# Designing a minibinder against an EthD domain-containing protein

The target is an EthD domain-containing protein from leotiomyceta.

Target sequence: MSQQTTVPLTSSSTLEPPIPDPANTQIGSRYLCLTVLGYKKPGLTDEEYRMHMNRISAPLTKDLMAKYGIKRWTQVHNTQKTRGLMEFIMDRQMRNIADYDCFSQVTFNSIEDYKNIKKDPWYQEHLVGDHEKFADTQRSLMTIGWIEEFIHDGTPCEKLEFPEK

Starting binder: SMKEKARALLARVFAEAKKEGITSWDELYDLMAEKFGPEIEAGGMPLSVAIRDVITEARDLRIASGNKSSNIQDLPN

The predicted pose of the binder on its target:
Amino acid sequence: MSQQTTVPLTSSSTLEPPIPDPANTQIGSRYLCLTVLGYKKPGLTDEEYRMHMNRISAPLTKDLMAKYGIKRWTQVHNTQKTRGLMEFIMDRQMRNIADYDCFSQVTFNSIEDYKNIKKDPWYQEHLVGDHEKFADTQRSLMTIGWIEEFIHDGTPCEKLEFPEK
Amino acid sequence: SMKEKARALLARVFAEAKKEGITSWDELYDLMAEKFGPEIEAGGMPLSVAIRDVITEARDLRIASGNKSSNIQDLPN
């Protein structure tokens, strides 16, 4: 009896890694990143928006995120002062300036890592509804993409890596 | 209720903030953590949850009054 000689198409010839099966949570050295382009809730000041995220939501959430395998969580806060800095770097090639208030990124290996955070009883008890206290959920946008790193702490690098624990 | 407890604590926090000349939300957070934190945690509530309740109440009062000042000293009592 002869063996089937069909070789699975691994398709490693593309520049983009394969989209993982949701049930398969490991994709080697490549990482997914959820990005939120956040707008502050109408009526809040910029300080109120930032303070809620930095002093309330992040302390309540970051240990839970780490528990479920989140590798990095960062936020960029666009304030009146930092928006003004754009005048020093704009040129004719890039003239469109975005108006979102916060750029938040969560890096993980697998969609399941992110989904499991919301199933935790701590999340259910304390964090459901928290984003509605500070965010305009009607304007805020989300994407999922690949994250790449080419400079790490001032040094050129080949890829994003995280130390094993 | 947690809302009633937040309002009672808010009044005490504002009185202390007024005494100390605190003007920003970050300073108010630090005041709550430093001077009211032991009392909050002794009551069995995570500190950040209690502070969230108080700060949210203060923001709601600011918005309802039409006050647009970022200065804590200008908020309604």

All structures and binding effects here are predictions from computer-built interfaces, not measurements.

## Design 1

We begin with Asp26→Asn/Arg52→Lys in the binder. Asp26 forms a salt bridge with target Arg55, while Arg52 bridges to target Asp130 and hydrogen-bonds to the His126 backbone. With the starting design as the baseline, the pair lowers predicted affinity. No reliable binding pose emerges, so losing a charge and shortening a basic side chain are both only suspects.

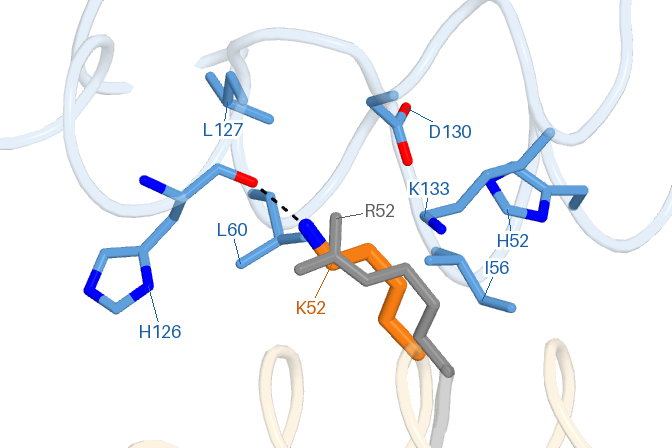
Arg52→Lys near target His126, Asp130 and Lys133, with the old side chain gray, the new one orange and target residues blue. Here and below, any dashes link polar atoms that lie close in one sampled model; the text follows the consensus of the predictions, so the two can differ.

## Design 2

Next is Trp25→Phe/Asp26→Leu/Arg52→Asp/Ile55→Lys. Binder Trp25 lies against target Glu47, Glu48 and Met51, Ile55 touches Met51, and Asp26 and Arg52 hold their salt bridges. The combination is predicted to impair binding severely, and its placement is uncertain. An acid facing target Asp130 is plausibly repulsive, but no mutation can be singled out.

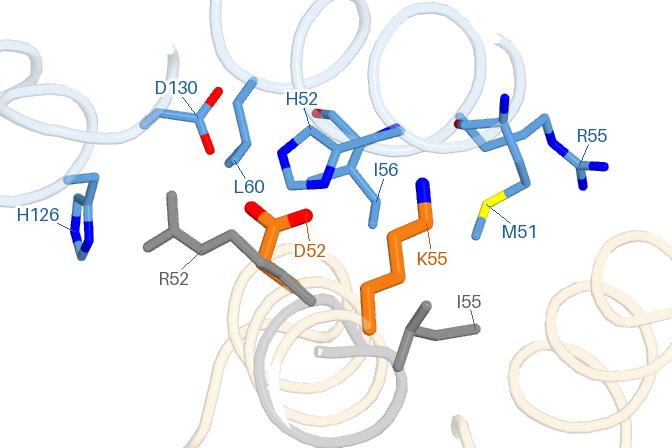
Arg52→Asp/Ile55→Lys overlaid on the earlier pose, near target Met51, Ile56 and Asp130.

## Design 3

Ala33→Glu changes a residue in the binder's second helix that has no consistent target contact. Following it, the modelled complex is about equally stable. The glutamate only grazes target Arg55, apparently too loosely to matter, and the starting design remains the current lead.

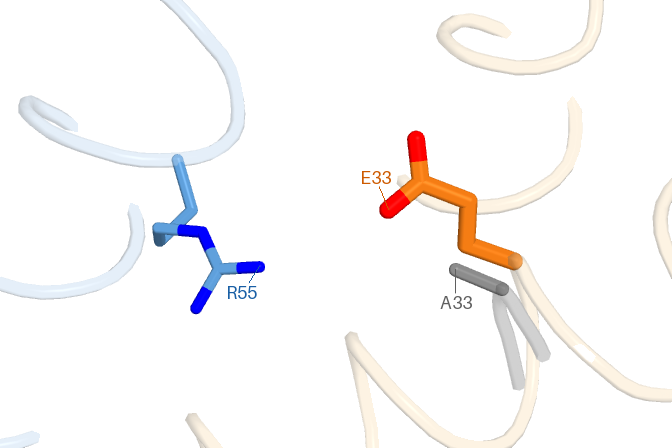
Ala33→Glu beside target Arg55.

## Design 4

In Asp30→Asn/Pro46→Ile/Arg52→Glu/Arg62→Trp, binder Pro46 starts against target Trp122, while Asp30, Arg52 and Arg62 pair with target Arg55, Asp130 and Glu48, respectively. Relative to the current lead, predicted affinity falls sharply. The model finds no convincing pose, perhaps because so many complementary charges go at once.

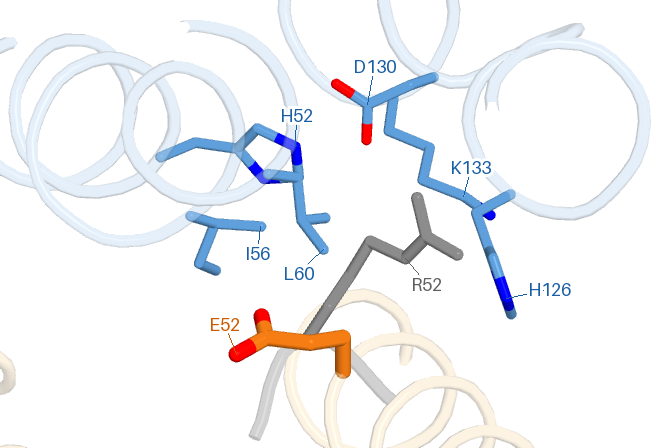
Arg52→Glu overlaid on the earlier pose, near target His126, Asp130 and Lys133.

## Design 5

Pro46→Glu alone replaces the proline in the binder's third helix that rests on target Trp122. It greatly improves predicted binding and becomes the current lead.

Glu46 itself makes no lasting target contact. Elsewhere, binder Asp26 gains a backbone hydrogen bond with target Glu47 and touches Met51, while binder Tyr29 trades its hydrogen bond to the Arg55 backbone for contact with Ile56. Some packing by binder Ser48 and Ile55 is lost. Removing proline may let the helix settle differently, though the contacts don't explain so large a gain.

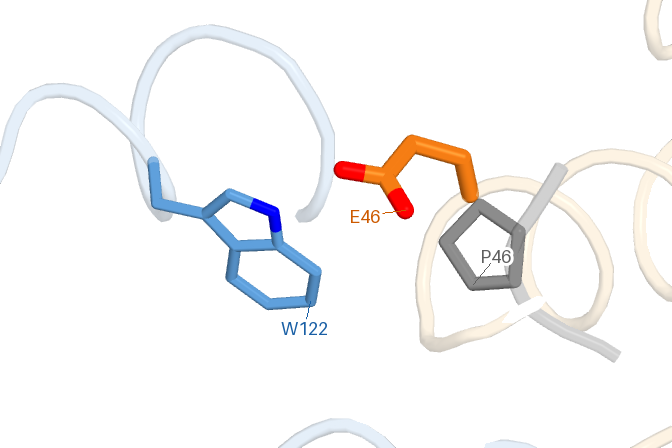
Pro46→Glu near target Trp122.

## Design 6

Tyr29→Phe/Ser48→Pro alters a binder ring lying on target Met51, Arg55 and Ile56, and a serine at the edge of target Leu60. With these mutations, the complex is computed to be more stable, and both are carried forward.

Phe29 keeps the same partners and Pro48 stays peripheral, while binder Asp26 picks up a salt bridge with target Arg50. The largely nonpolar patch may suit a ring without a hydroxyl, but either mutation could be responsible.

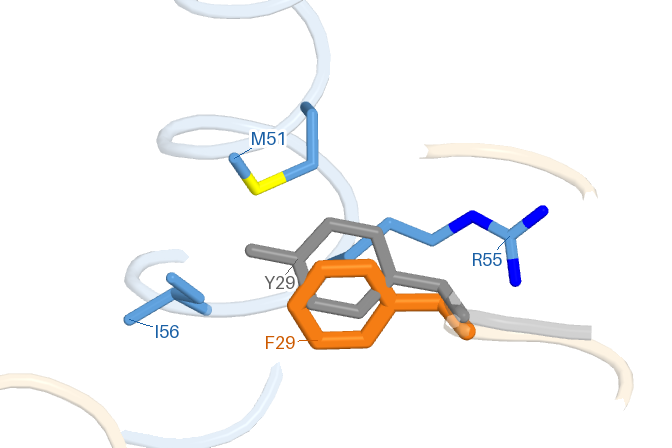
Tyr29→Phe against target Met51, Arg55 and Ile56.

## Design 7

Ala33→Glu/Asn67→Asp adds acids at binder positions with no persistent target contact, the second in a loop. Against the current lead, this lowers predicted affinity substantially.

Glu33 now bridges to target Arg55, and Asp67 makes no steady contact. However, binder Asp26 loses its backbone hydrogen bond with target Glu47, binder Ile55 leaves Ile56, and binder Arg59 approaches the like-charged Lys41. Since Glu33 was neutral earlier, Asp67 is suspect, although the background has changed too.

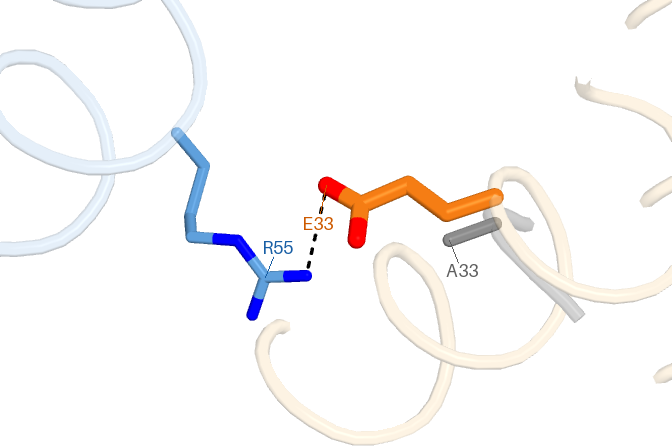
Ala33→Glu and target Arg55.

## Design 8

Of the binder residues in Ala33→Glu/Gly43→Leu/Ala58→Leu/Arg59→Leu, only Arg59 consistently engages the target, touching Leu44 and Glu48 and hydrogen-bonding to His52 and the Lys133 backbone. The set improves predicted binding and becomes the current lead.

Leu59 gives up the hydrogen bonds but stays against target Leu44 and Glu48, and Glu33 pairs with Arg55. Leu43 and Leu58 find no regular target partner. They might stabilize the binder's helices, and Leu59 may suit its nonpolar neighbor, but the credit belongs to the group.

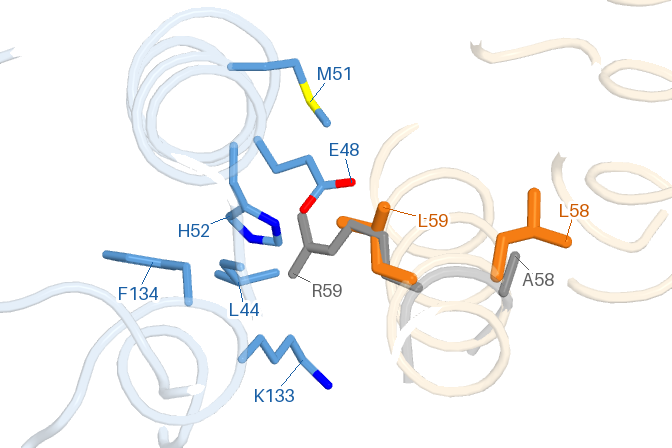
Arg59→Leu/Ala58→Leu near target Leu44, Glu48, Met51 and His52.

## Design 9

Arg52→Ile/Ile55→Trp replaces the binder arginine holding target Asp130 and the His126 backbone, along with an isoleucine touching target Ile56. The resulting complex is predicted to be far less stable.

Ile52 retains contact with target Ile56, Leu60 and Lys133 but can make neither polar interaction. Trp55 spreads onto target Met51 and hydrogen-bonds to His52. The extra contact apparently cannot replace arginine's bonds, or the bulky ring is itself a liability.

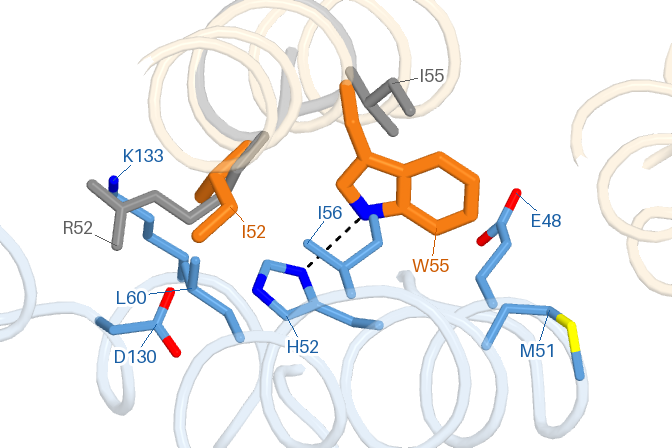
Arg52→Ile/Ile55→Trp among target Met51, His52, Ile56 and Asp130.

## Design 10

Glu33→Trp/Pro48→Phe puts aromatics in place of the binder glutamate paired with target Arg55 and the proline skimming Leu60. Predicted affinity stays near baseline, and the current lead stands.

Trp33 has no stable partner, whereas Phe48 sits against target Ile56 and Leu60. New packing may offset the lost salt bridge, or neither may matter much.

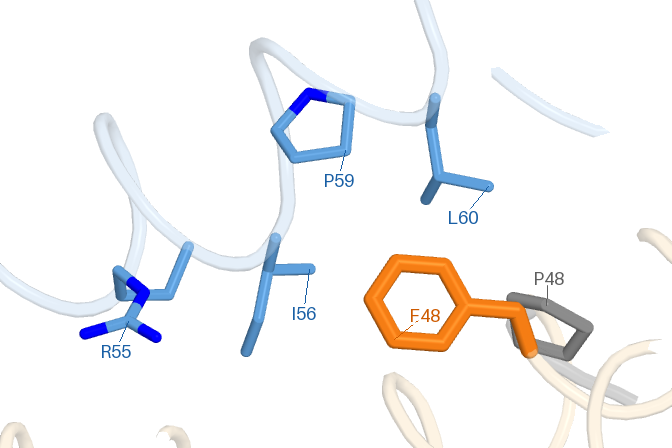
Pro48→Phe near target Ile56 and Leu60.

## Design 11

In Glu33→Asn/Ile63→His, binder Glu33 again starts paired with target Arg55, and Ile63 covers the target loop at Gly43 and Leu44. The pair impairs predicted binding.

Asn33 merely brushes Arg55, and both His63 and binder Leu59 lose target Leu44. Because the previous design tolerated losing Glu33, weaker nonpolar packing on this loop is the likelier cause.

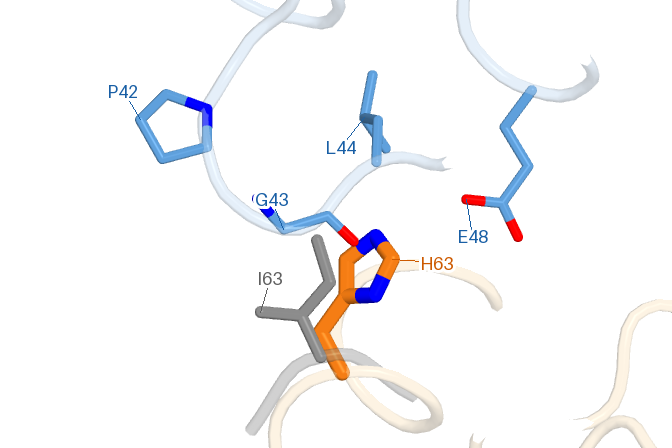
Ile63→His beside target Gly43 and Leu44.

## Design 12

Glu20→Gln neutralizes a residue in the binder's first helix, away from the target. Afterward, the modelled complex is about as stable as before. Gln20 also stays clear of the interface, which probably explains the indifference, and it is not kept.

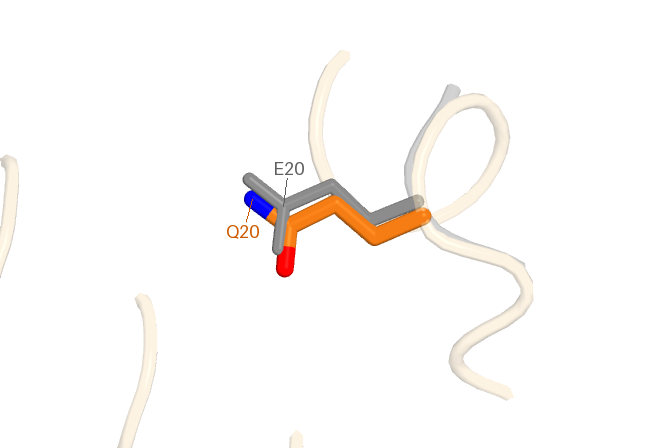
Glu20→Gln, with no target residue near enough to draw.

## Design 13

Asp26→Thr/Phe29→Tyr/Glu33→Lys/Met45→Ile changes two binder acids paired with target Arg55, the ring on the Met51–Ile56 patch, and a methionine touching Trp122. Compared with the current lead, predicted affinity drops steeply.

Both salt bridges disappear, Tyr29 retains only Arg55, and Ile45 lets go of Trp122. Binder Asp53 also parts from target Lys133. Stripping negative charge from around Arg55 likely hurts, though the lost packing could matter as much.

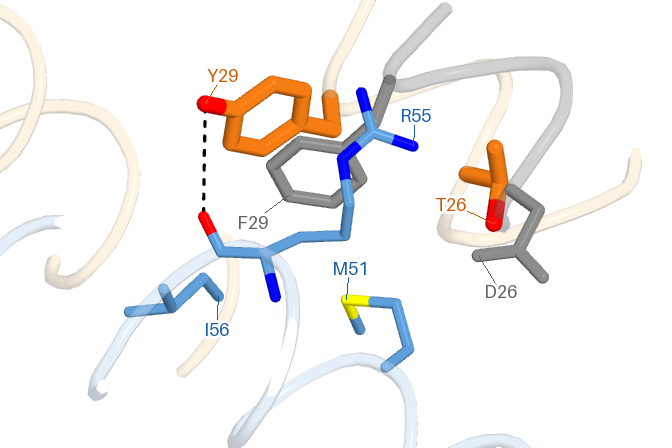
Phe29→Tyr/Asp26→Thr near target Met51, Arg55 and Ile56.

## Design 14

Ile55→His/Ser70→Ile alters the binder's contact with target Ile56 and a loop serine just within reach of target Glu47. It is predicted to weaken binding greatly.

Like tryptophan before it, His55 reaches target Met51 and hydrogen-bonds to His52, while Ile70 has no steady contact. Binder Trp25 loses its backbone hydrogen bond with target Glu47, and binder Asp53 its bridge to Lys133. A ring at position 55 may nudge the interface out of register, although Ile70 could contribute.

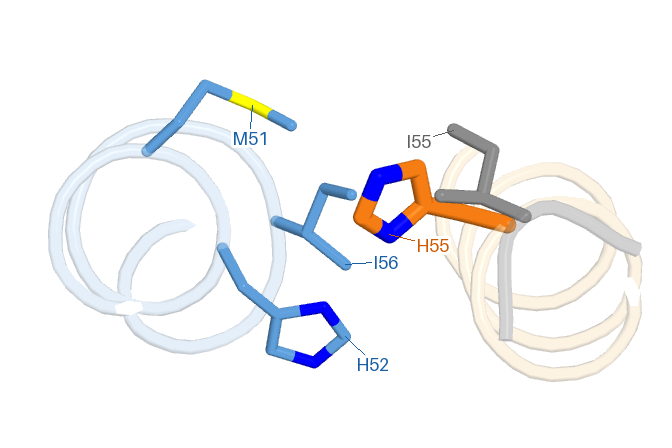
Ile55→His among target Met51, His52 and Ile56.

## Design 15

Asp53→Asn swaps the binder carboxylate paired with target Lys133 for a similarly sized amide. Following this mutation, the computed complex is much less stable.

Asn53 no longer holds the target, and the binder's Glu33–Arg55, Phe29–Met51 and Trp25–Glu47 interactions with it are lost too. With only one residue changed, this is good evidence that the charge helps position the whole binder.

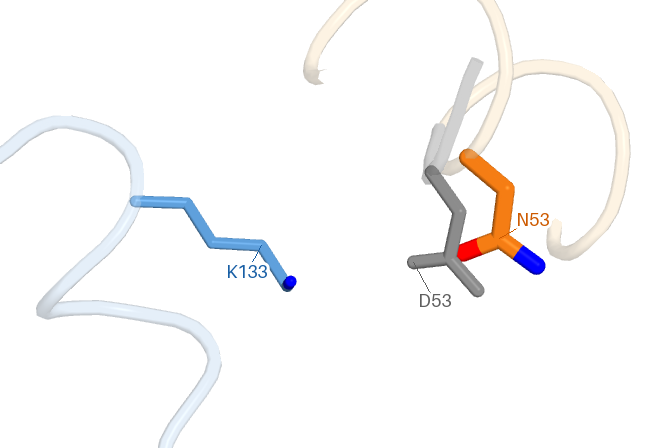
Asp53→Asn and target Lys133.

## Design 16

Arg52→Lys/Leu59→Thr shortens the binder's partner for target Asp130 and His126, and the leucine against target Leu44 and Glu48. Taking the current lead as baseline, predicted affinity is far lower.

Lys52 preserves the salt bridge and backbone hydrogen bond but loses contact with target Lys133, and Thr59 no longer reaches Leu44. Charge alone seems insufficient, with side-chain reach probably important at one or both sites.

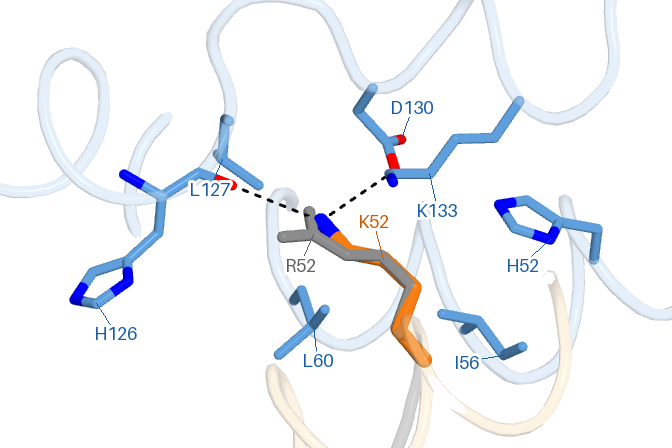
Arg52→Lys near target His126, Asp130 and Lys133.

## Design 17

Ile55→Leu exchanges the binder residue touching target Ile56 for its isomer. This impairs predicted binding. Leu55 makes only glancing contact with Ile56, suggesting that isoleucine's β-branched shape matters as well as its hydrophobicity.

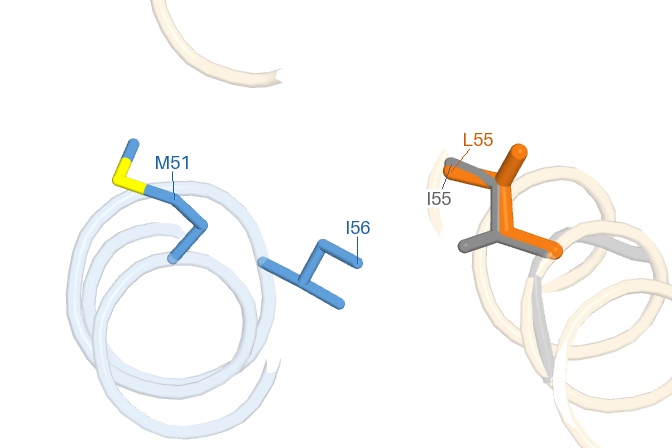
Ile55→Leu beside target Met51 and Ile56.

## What this target wants

Design 8 is the best overall, with a confidently modelled interface and far stronger predicted binding than the start. It carries Tyr29→Phe/Ala33→Glu/Gly43→Leu/Pro46→Glu/Ser48→Pro/Ala58→Leu/Arg59→Leu.

Final binder: SMKEKARALLARVFAEAKKEGITSWDELFDLMEEKFGPEIEALGMELPVAIRDVITELLDLRIASGNKSSNIQDLPN

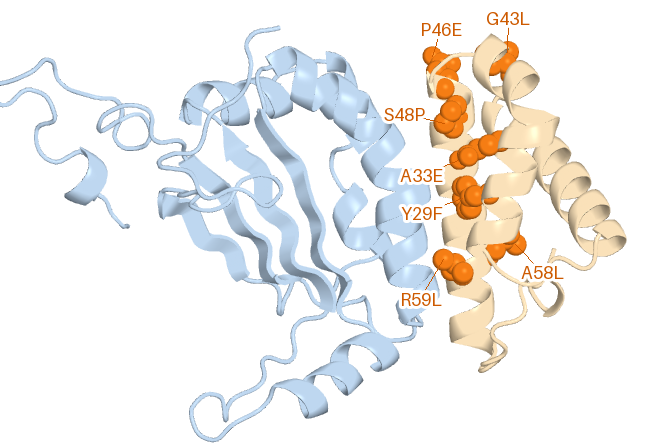
The final complex, with the target pale blue, the binder pale orange and side chains that differ from the start as orange spheres.

The predictions favor complementary charges around a closely fitted nonpolar center. Binder Asp26 and Asp30 face target Arg55, helped by the apparently more dispensable Glu33. Binder Asp53 pairs with target Lys133, a charge that matters even when changed alone, while binder Asp60 and Arg62 meet target Lys41 and Glu48. Arginine looks best at binder position 52, reaching target Asp130 and the His126 backbone, though it was only ever replaced alongside other residues.

For packing, the models favor binder Trp25 and Phe29 over target Met51, Ile55 against Ile56, and Leu59 and Ile63 on the Leu44 loop, with binder Met45 and Val49 covering Trp122. Glutamate is strongly preferred to proline at binder position 46.

The predictions argue against neutralizing binder Asp53, replacing Arg52, reshaping Ile55, or putting threonine at 59 or histidine at 63. Extra contacts are no guarantee either: designs with a ring at position 55 make more of them there, yet are predicted to bind much more weakly.